# Editing a nanobody against the Rieske domain of YhfW

A phenylalanine sits in a short helix near the start of our target, the Rieske domain of YhfW, a putative 2Fe-2S iron-sulfur protein from Bacillus subtilis. The site around it combines leucines with several acidic side chains, and the binder is a nanobody. All structures and binding effects described here come from computation, not from experiment.

Target sequence: KPDVQFEDISPGEGKAVTINGRRAGAFRDETGCLHLVDTTCTHLGCEVEWNDSEHTWDCPCHGSRFKPSGEVVEGPAIKPLKQIDLD

Starting nanobody: QVQLVESGGGVVQPGRSLRLSCAASGSSSGLKYMGWYRQAPGKQRELVASIYVRYGRTNYADSVKGRFTISRDNSKNTMYLQMNSLKPEDTAVYYCYAASKRGLYYGSYRYYDYWGQGTQVTVSS

Residues are numbered sequentially along each chain, not by an antibody scheme. Each design is built on, and compared with, the current lead, initially the starting nanobody.

## Design 1: N59→S + A99→K

Problem: The binder's N59, in CDR2, rests against target D3, while A99, in CDR3, grazes target L86. What do serine and lysine do here?

Solution: The pair is expected to hurt badly, and no reliable pose emerges. Lysine may bring charge into greasy surroundings, but serine could share the blame.

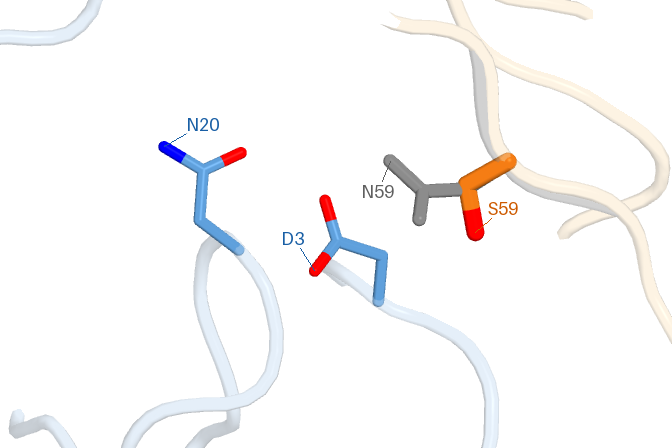
N59→S on the earlier pose, near target D3 and N20, with old side chains gray, new ones orange and target residues blue. Dashes in these pictures mark polar contacts in a single prediction; only those that persist from model to model count as bonds in the text.

## Design 2: Y97→F

Problem: Y97, at the base of CDR3, packs against target F6. Does its hydroxyl matter?

Solution: Removing it gives a far poorer predicted binder with no dependable pose. Phenylalanine keeps the ring, so the F6 contact does not explain the loss.

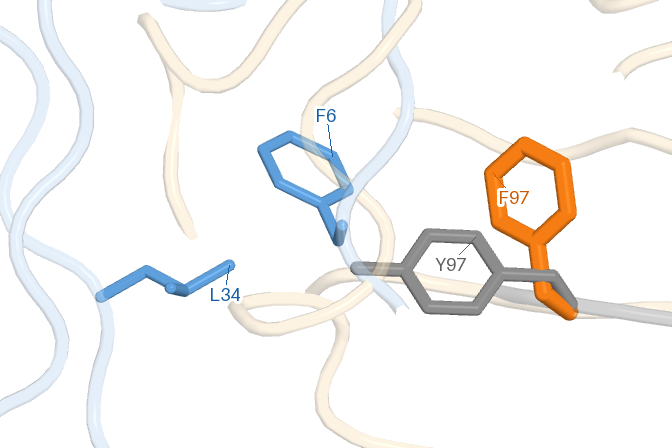
Y97→F on the earlier pose, with target F6 and L34.

## Design 3: Y52→H + R57→K

Problem: In CDR2, Y52 hydrogen-bonds to target D3 and N20 and touches L86, while R57 hydrogen-bonds to N20. How do histidine and lysine compare?

Solution: The swap is computed to be unfavorable, and the docking becomes uncertain. The smaller ring may not span tyrosine's partners, though neither edit is tested alone.

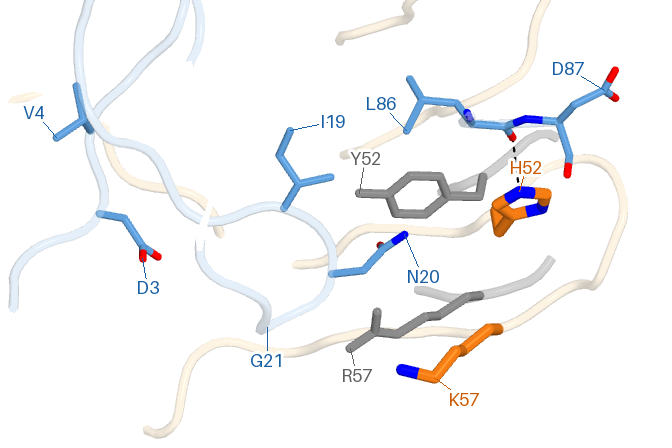
Y52→H + R57→K, with target residues including D3, N20 and L86.

## Design 4: R54→P + Y111→T

Problem: CDR2's R54 forms a salt bridge with target D87. CDR3's Y111 pairs backbones with target L34, hydrogen-bonds to the I84 and L86 backbone, and packs on L36 and L86. What follows from proline and threonine?

Solution: They are predicted to destabilize the complex severely, leaving no clear pose. Losing the charge or the ring could be responsible.

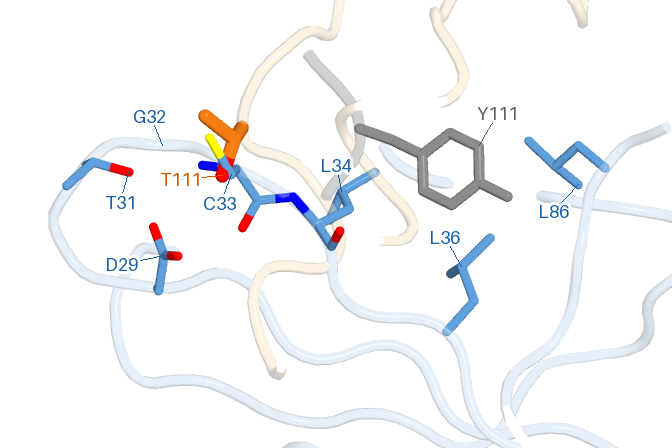
Y111→T on the earlier pose, with target residues including L34, L36 and L86.

## Design 5: K32→Y

Problem: K32, in CDR1, touches target L86 and makes a salt bridge with D87. How does tyrosine fare?

Solution: This is a poorer predicted binder. The nanobody docks differently, with Y32 against target Q83, suggesting that lysine's charge helps position it.

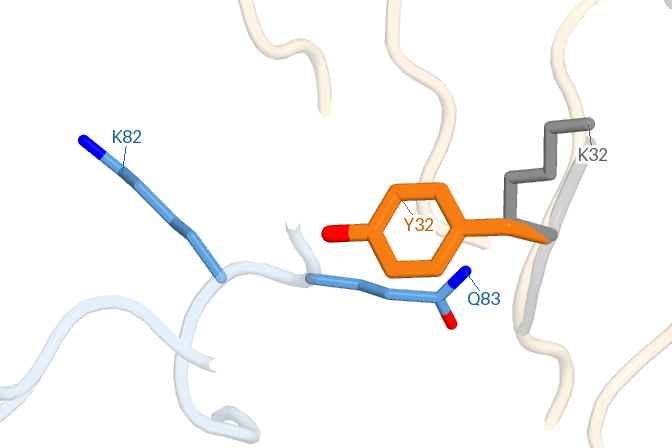
K32→Y near target K82 and Q83, with the old binder laid onto the new pose.

## Design 6: Y97→L

Problem: Binder Y97 leans on target F6. What if it becomes leucine?

Solution: The edit is computed to be strongly unfavorable, and the binder cannot be placed reliably. Hydrophobicity alone seems insufficient here.

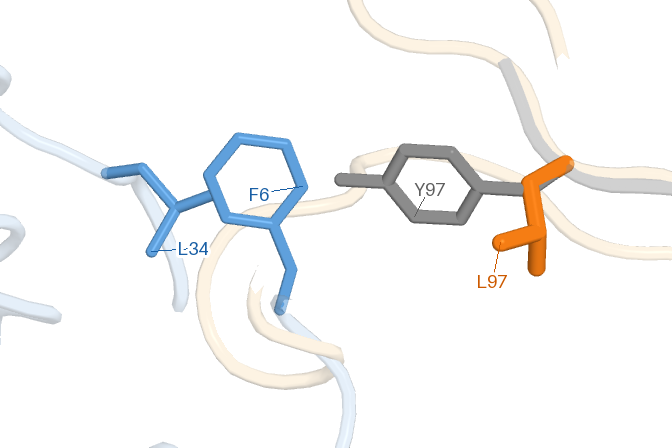
Y97→L on the earlier pose, beside target F6 and L34.

## Design 7: Y97→P

Problem: What does proline do in place of the same F6-facing tyrosine?

Solution: A much poorer predicted binder results, without a settled pose. Proline removes the phenol group and may also distort the strand entering CDR3.

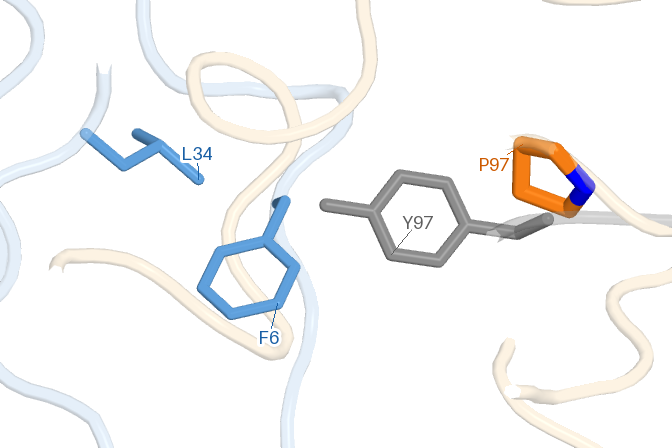
Y97→P on the earlier pose, near target F6 and L34.

## Design 8: Y52→R + Y111→I

Problem: Binder Y52 meets target D3, N20 and L86, and Y111 lies against L34, L36 and L86. How do arginine and isoleucine behave there?

Solution: Together they are expected to hurt greatly, and no trustworthy pose appears. Either ring may be missed.

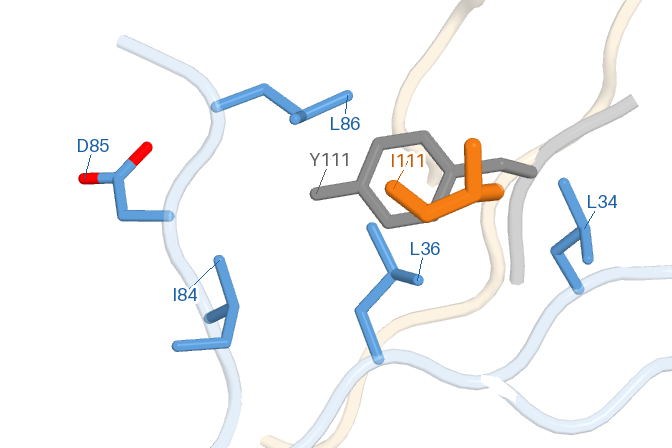
Y111→I, with target L34, L36, I84, D85 and L86.

## Design 9: Y109→F + Y111→F

Problem: In CDR3, Y109 packs on target D85, and Y111 hydrogen-bonds to target backbone beside L36 and L86. What happens without their hydroxyls?

Solution: This is a better predicted binder and becomes the current lead. F109 spreads across target Q83, I84 and D85, with a backbone hydrogen bond to Q83. F111 gives up the bonds to I84 and L86 but keeps its L34 backbone pairing and packs on L34, L36, D85 and L86. Broader packing plausibly outweighs the lost bonds, though the credit cannot be divided.

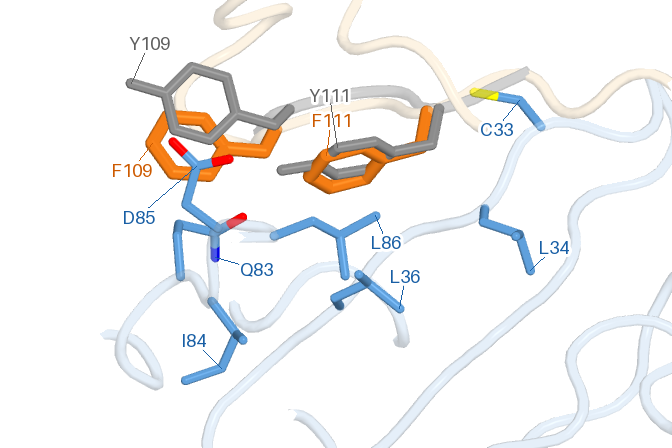
Y109→F + Y111→F, with target residues including L34, L36 and Q83 to L86.

## Design 10: S50→N + Y112→G

Problem: CDR2's S50 just brushes target D3, and CDR3's Y112 packs on C33. What do asparagine and glycine change?

Solution: The pair is predicted to destabilize the complex sharply, with no convincing pose. Glycine may loosen the loop, or asparagine may crowd D3.

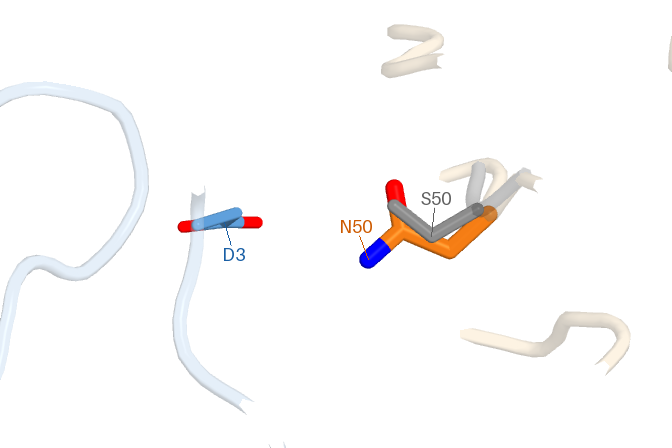
S50→N on the earlier pose, beside target D3.

## Design 11: F109→R + R110→M

Problem: Binder F109 covers target Q83 to D85. R110 forms a salt bridge with D29, hydrogen-bonds to H35 and touches C33. What if they become arginine and methionine?

Solution: The result is computed to be highly unfavorable. R109 loses I84 and the Q83 hydrogen bond, while M110 still packs on C33 and H35 but makes neither polar link. Binder K32 also loses a salt bridge to D85. These combined losses probably account for the drop.

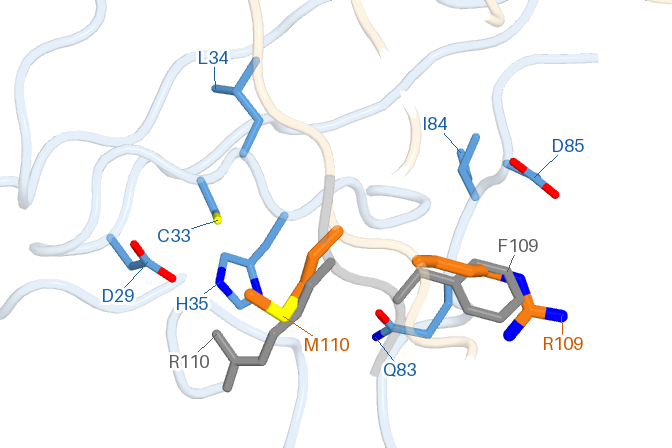
F109→R + R110→M, with target residues including D29, H35, Q83 and D85.

## Design 12: A99→L

Problem: Binder A99 only skims target L86. What does a larger hydrophobic side chain do?

Solution: Leucine is predicted to stabilize the complex, and this design takes over as the current lead. L99 reaches target F6 and L34, probably filling space that alanine leaves empty. Framework Y37 also gains a hydrogen bond to target E7, while some contacts with Q5 fade.

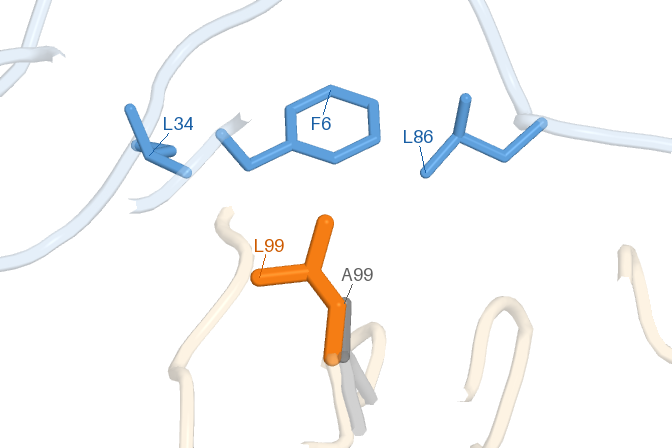
A99→L among target F6, L34 and L86.

## Design 13: Y97→A + F109→I

Problem: Binder Y97 now touches target F6 and E7, and F109 lies along Q83 to D85. How do alanine and isoleucine do?

Solution: They make a far poorer predicted binder whose pose is unresolved. That fits the earlier Y97 results, so isoleucine's share is unknown.

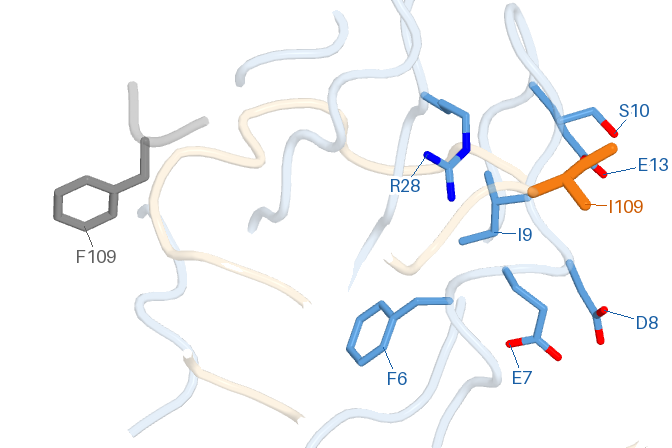
F109→I on the earlier pose, with target residues including F6, E7 and R28.

## Design 14: L99→W + D113→Q

Problem: Binder L99 sits against target F6 and L34, and CDR3's D113 forms a salt bridge with R28. What about tryptophan and glutamine?

Solution: These are expected to hurt considerably, and no credible pose remains. Tryptophan may overfill the space, and neutral glutamine cannot form the salt bridge.

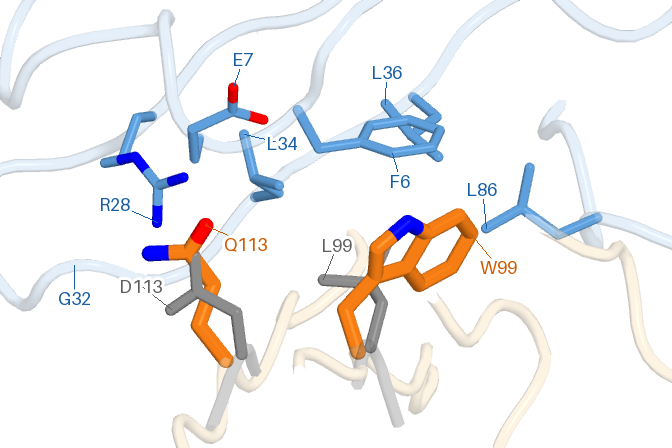
L99→W + D113→Q on the earlier pose, with target residues including F6, R28 and L34.

## Design 15: K32→I + Y97→N

Problem: Binder K32 bridges target D85 and D87, while Y97 contacts F6 and E7. What is the effect of isoleucine and asparagine?

Solution: It is computed to be very unfavorable, with the binder's placement in doubt. Each position has already proved sensitive alone, so both edits may contribute.

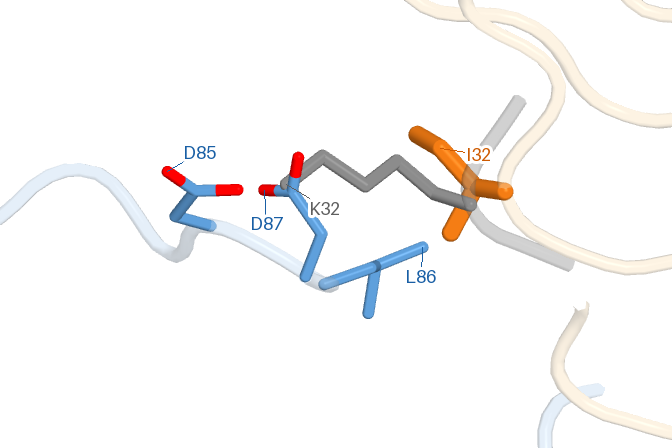
K32→I, with target D85, L86 and D87.

## Design 16: Y33→K + F111→I

Problem: CDR1's Y33 packs on target F6, and F111 on L34, L36, D85 and L86. How do lysine and isoleucine perform?

Solution: They are predicted to destabilize the complex greatly. K33 hardly reaches F6, and I111 keeps the leucines and backbone pairing but loses D85. Binder L99 also lets go of L34, and F109 of its Q83 hydrogen bond, suggesting that the rings support neighboring contacts.

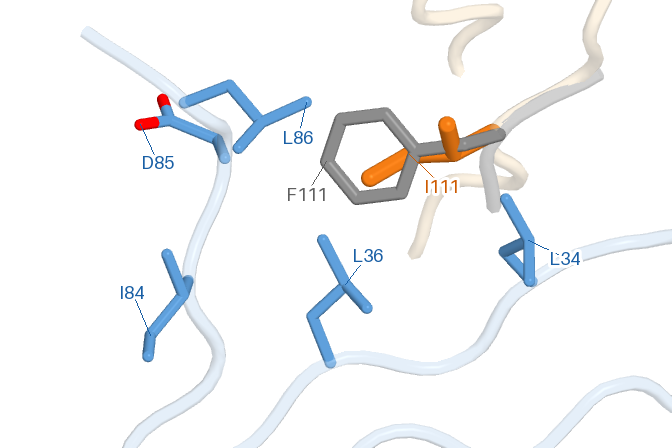
F111→I, with target L34, L36, I84, D85 and L86.

## Design 17: Y105→G + Y112→R

Problem: In CDR3, Y105 has no lasting target contact, and Y112 rests on target C33. What do glycine and arginine bring?

Solution: The pair is expected to help and yields the new current lead. R112 keeps C33 and adds a hydrogen bond to the backbone of target T31. G105 makes no steady contact, but binder G107 gains a backbone hydrogen bond to Q83. Arginine's reach, a more flexible loop, or both may be responsible.

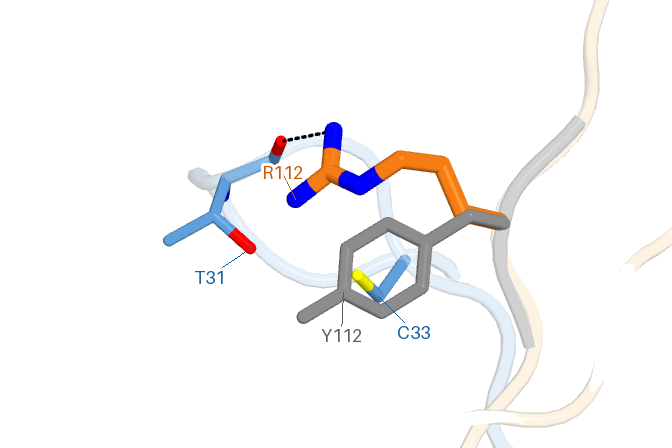
Y112→R beside target T31 and C33.

## Design 18: R57→V + R102→E

Problem: Binder R57 packs on and hydrogen-bonds to target N20, while CDR3's R102 has no regular target partner. What happens with valine and glutamate?

Solution: The change is computed to be favorable and joins the current lead. V57 keeps only the packing on N20, and E102 grazes C33, which explains little. The gain may be indirect, since framework R45 forms a salt bridge with target E7 and R110 hydrogen-bonds to T31.

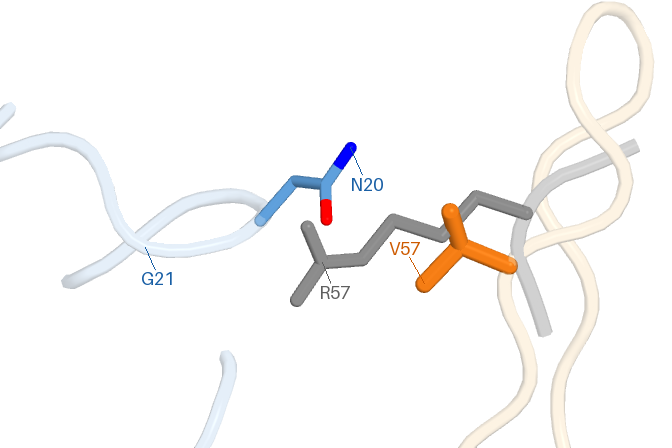
R57→V, with target N20 and G21.

## Design 19: Y97→E + L99→Q

Problem: Binder Y97 and L99 both press on target F6, and L99 also meets L34. How do glutamate and glutamine fit?

Solution: They give a far poorer predicted binder with no firm pose. Polar side chains probably suit this hydrophobic patch badly, and glutamate may also repel target E7.

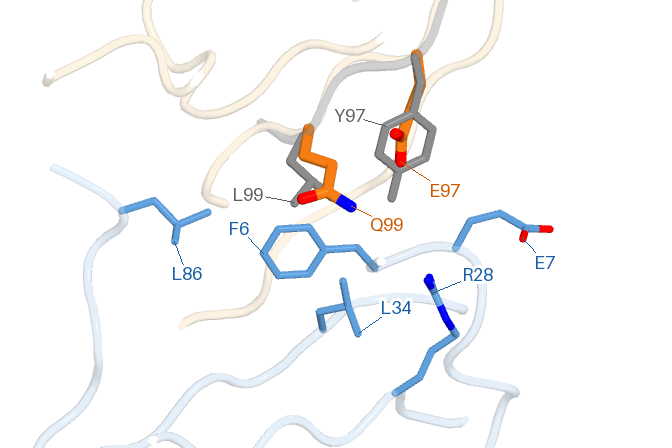
Y97→E + L99→Q on the earlier pose, with target residues including F6, E7 and L34.

## The resulting nanobody

Design 18 is the best overall, a far better predicted binder than the start, with a confidently modelled interface. It carries R57→V + A99→L + R102→E + Y105→G + Y109→F + Y111→F + Y112→R.

Its sequence: QVQLVESGGGVVQPGRSLRLSCAASGSSSGLKYMGWYRQAPGKQRELVASIYVRYGVTNYADSVKGRFTISRDNSKNTMYLQMNSLKPEDTAVYYCYALSKEGLGYGSFRFRDYWGQGTQVTVSS

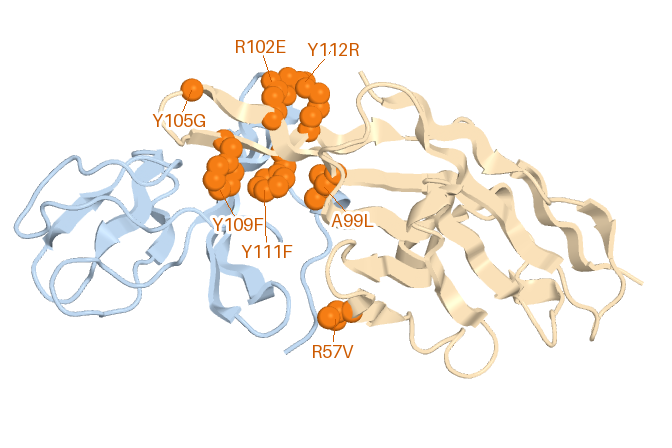
The final complex, with the target pale blue, the binder pale orange and edited side chains as orange spheres.

## What this target wants

The predictions favor a hydrophobic center. Binder Y33, Y97 and L99 cover target F6, while F111 packs on L36 and L86 and pairs backbones with L34. F109 lies along Q83 to D85, and Y52 spans D3, N20 and L86. Leucine at 99 is the one gain tied to a single edit.

Around that center, the models favor complementary charges: binder K32, R54 and K101 facing the target's D85 and D87, R110 facing D29, R45 facing E7, and D113 facing R28. Arginine at 112 adds a link to the T31 backbone.

The predictions argue most clearly against replacing Y97, even with phenylalanine, and against trading K32 for tyrosine. From paired edits, and so less certainly, they also discourage removing the rings at 33, 52, 109 and 111, neutralizing R110 or D113, and putting a polar or very bulky residue at 99.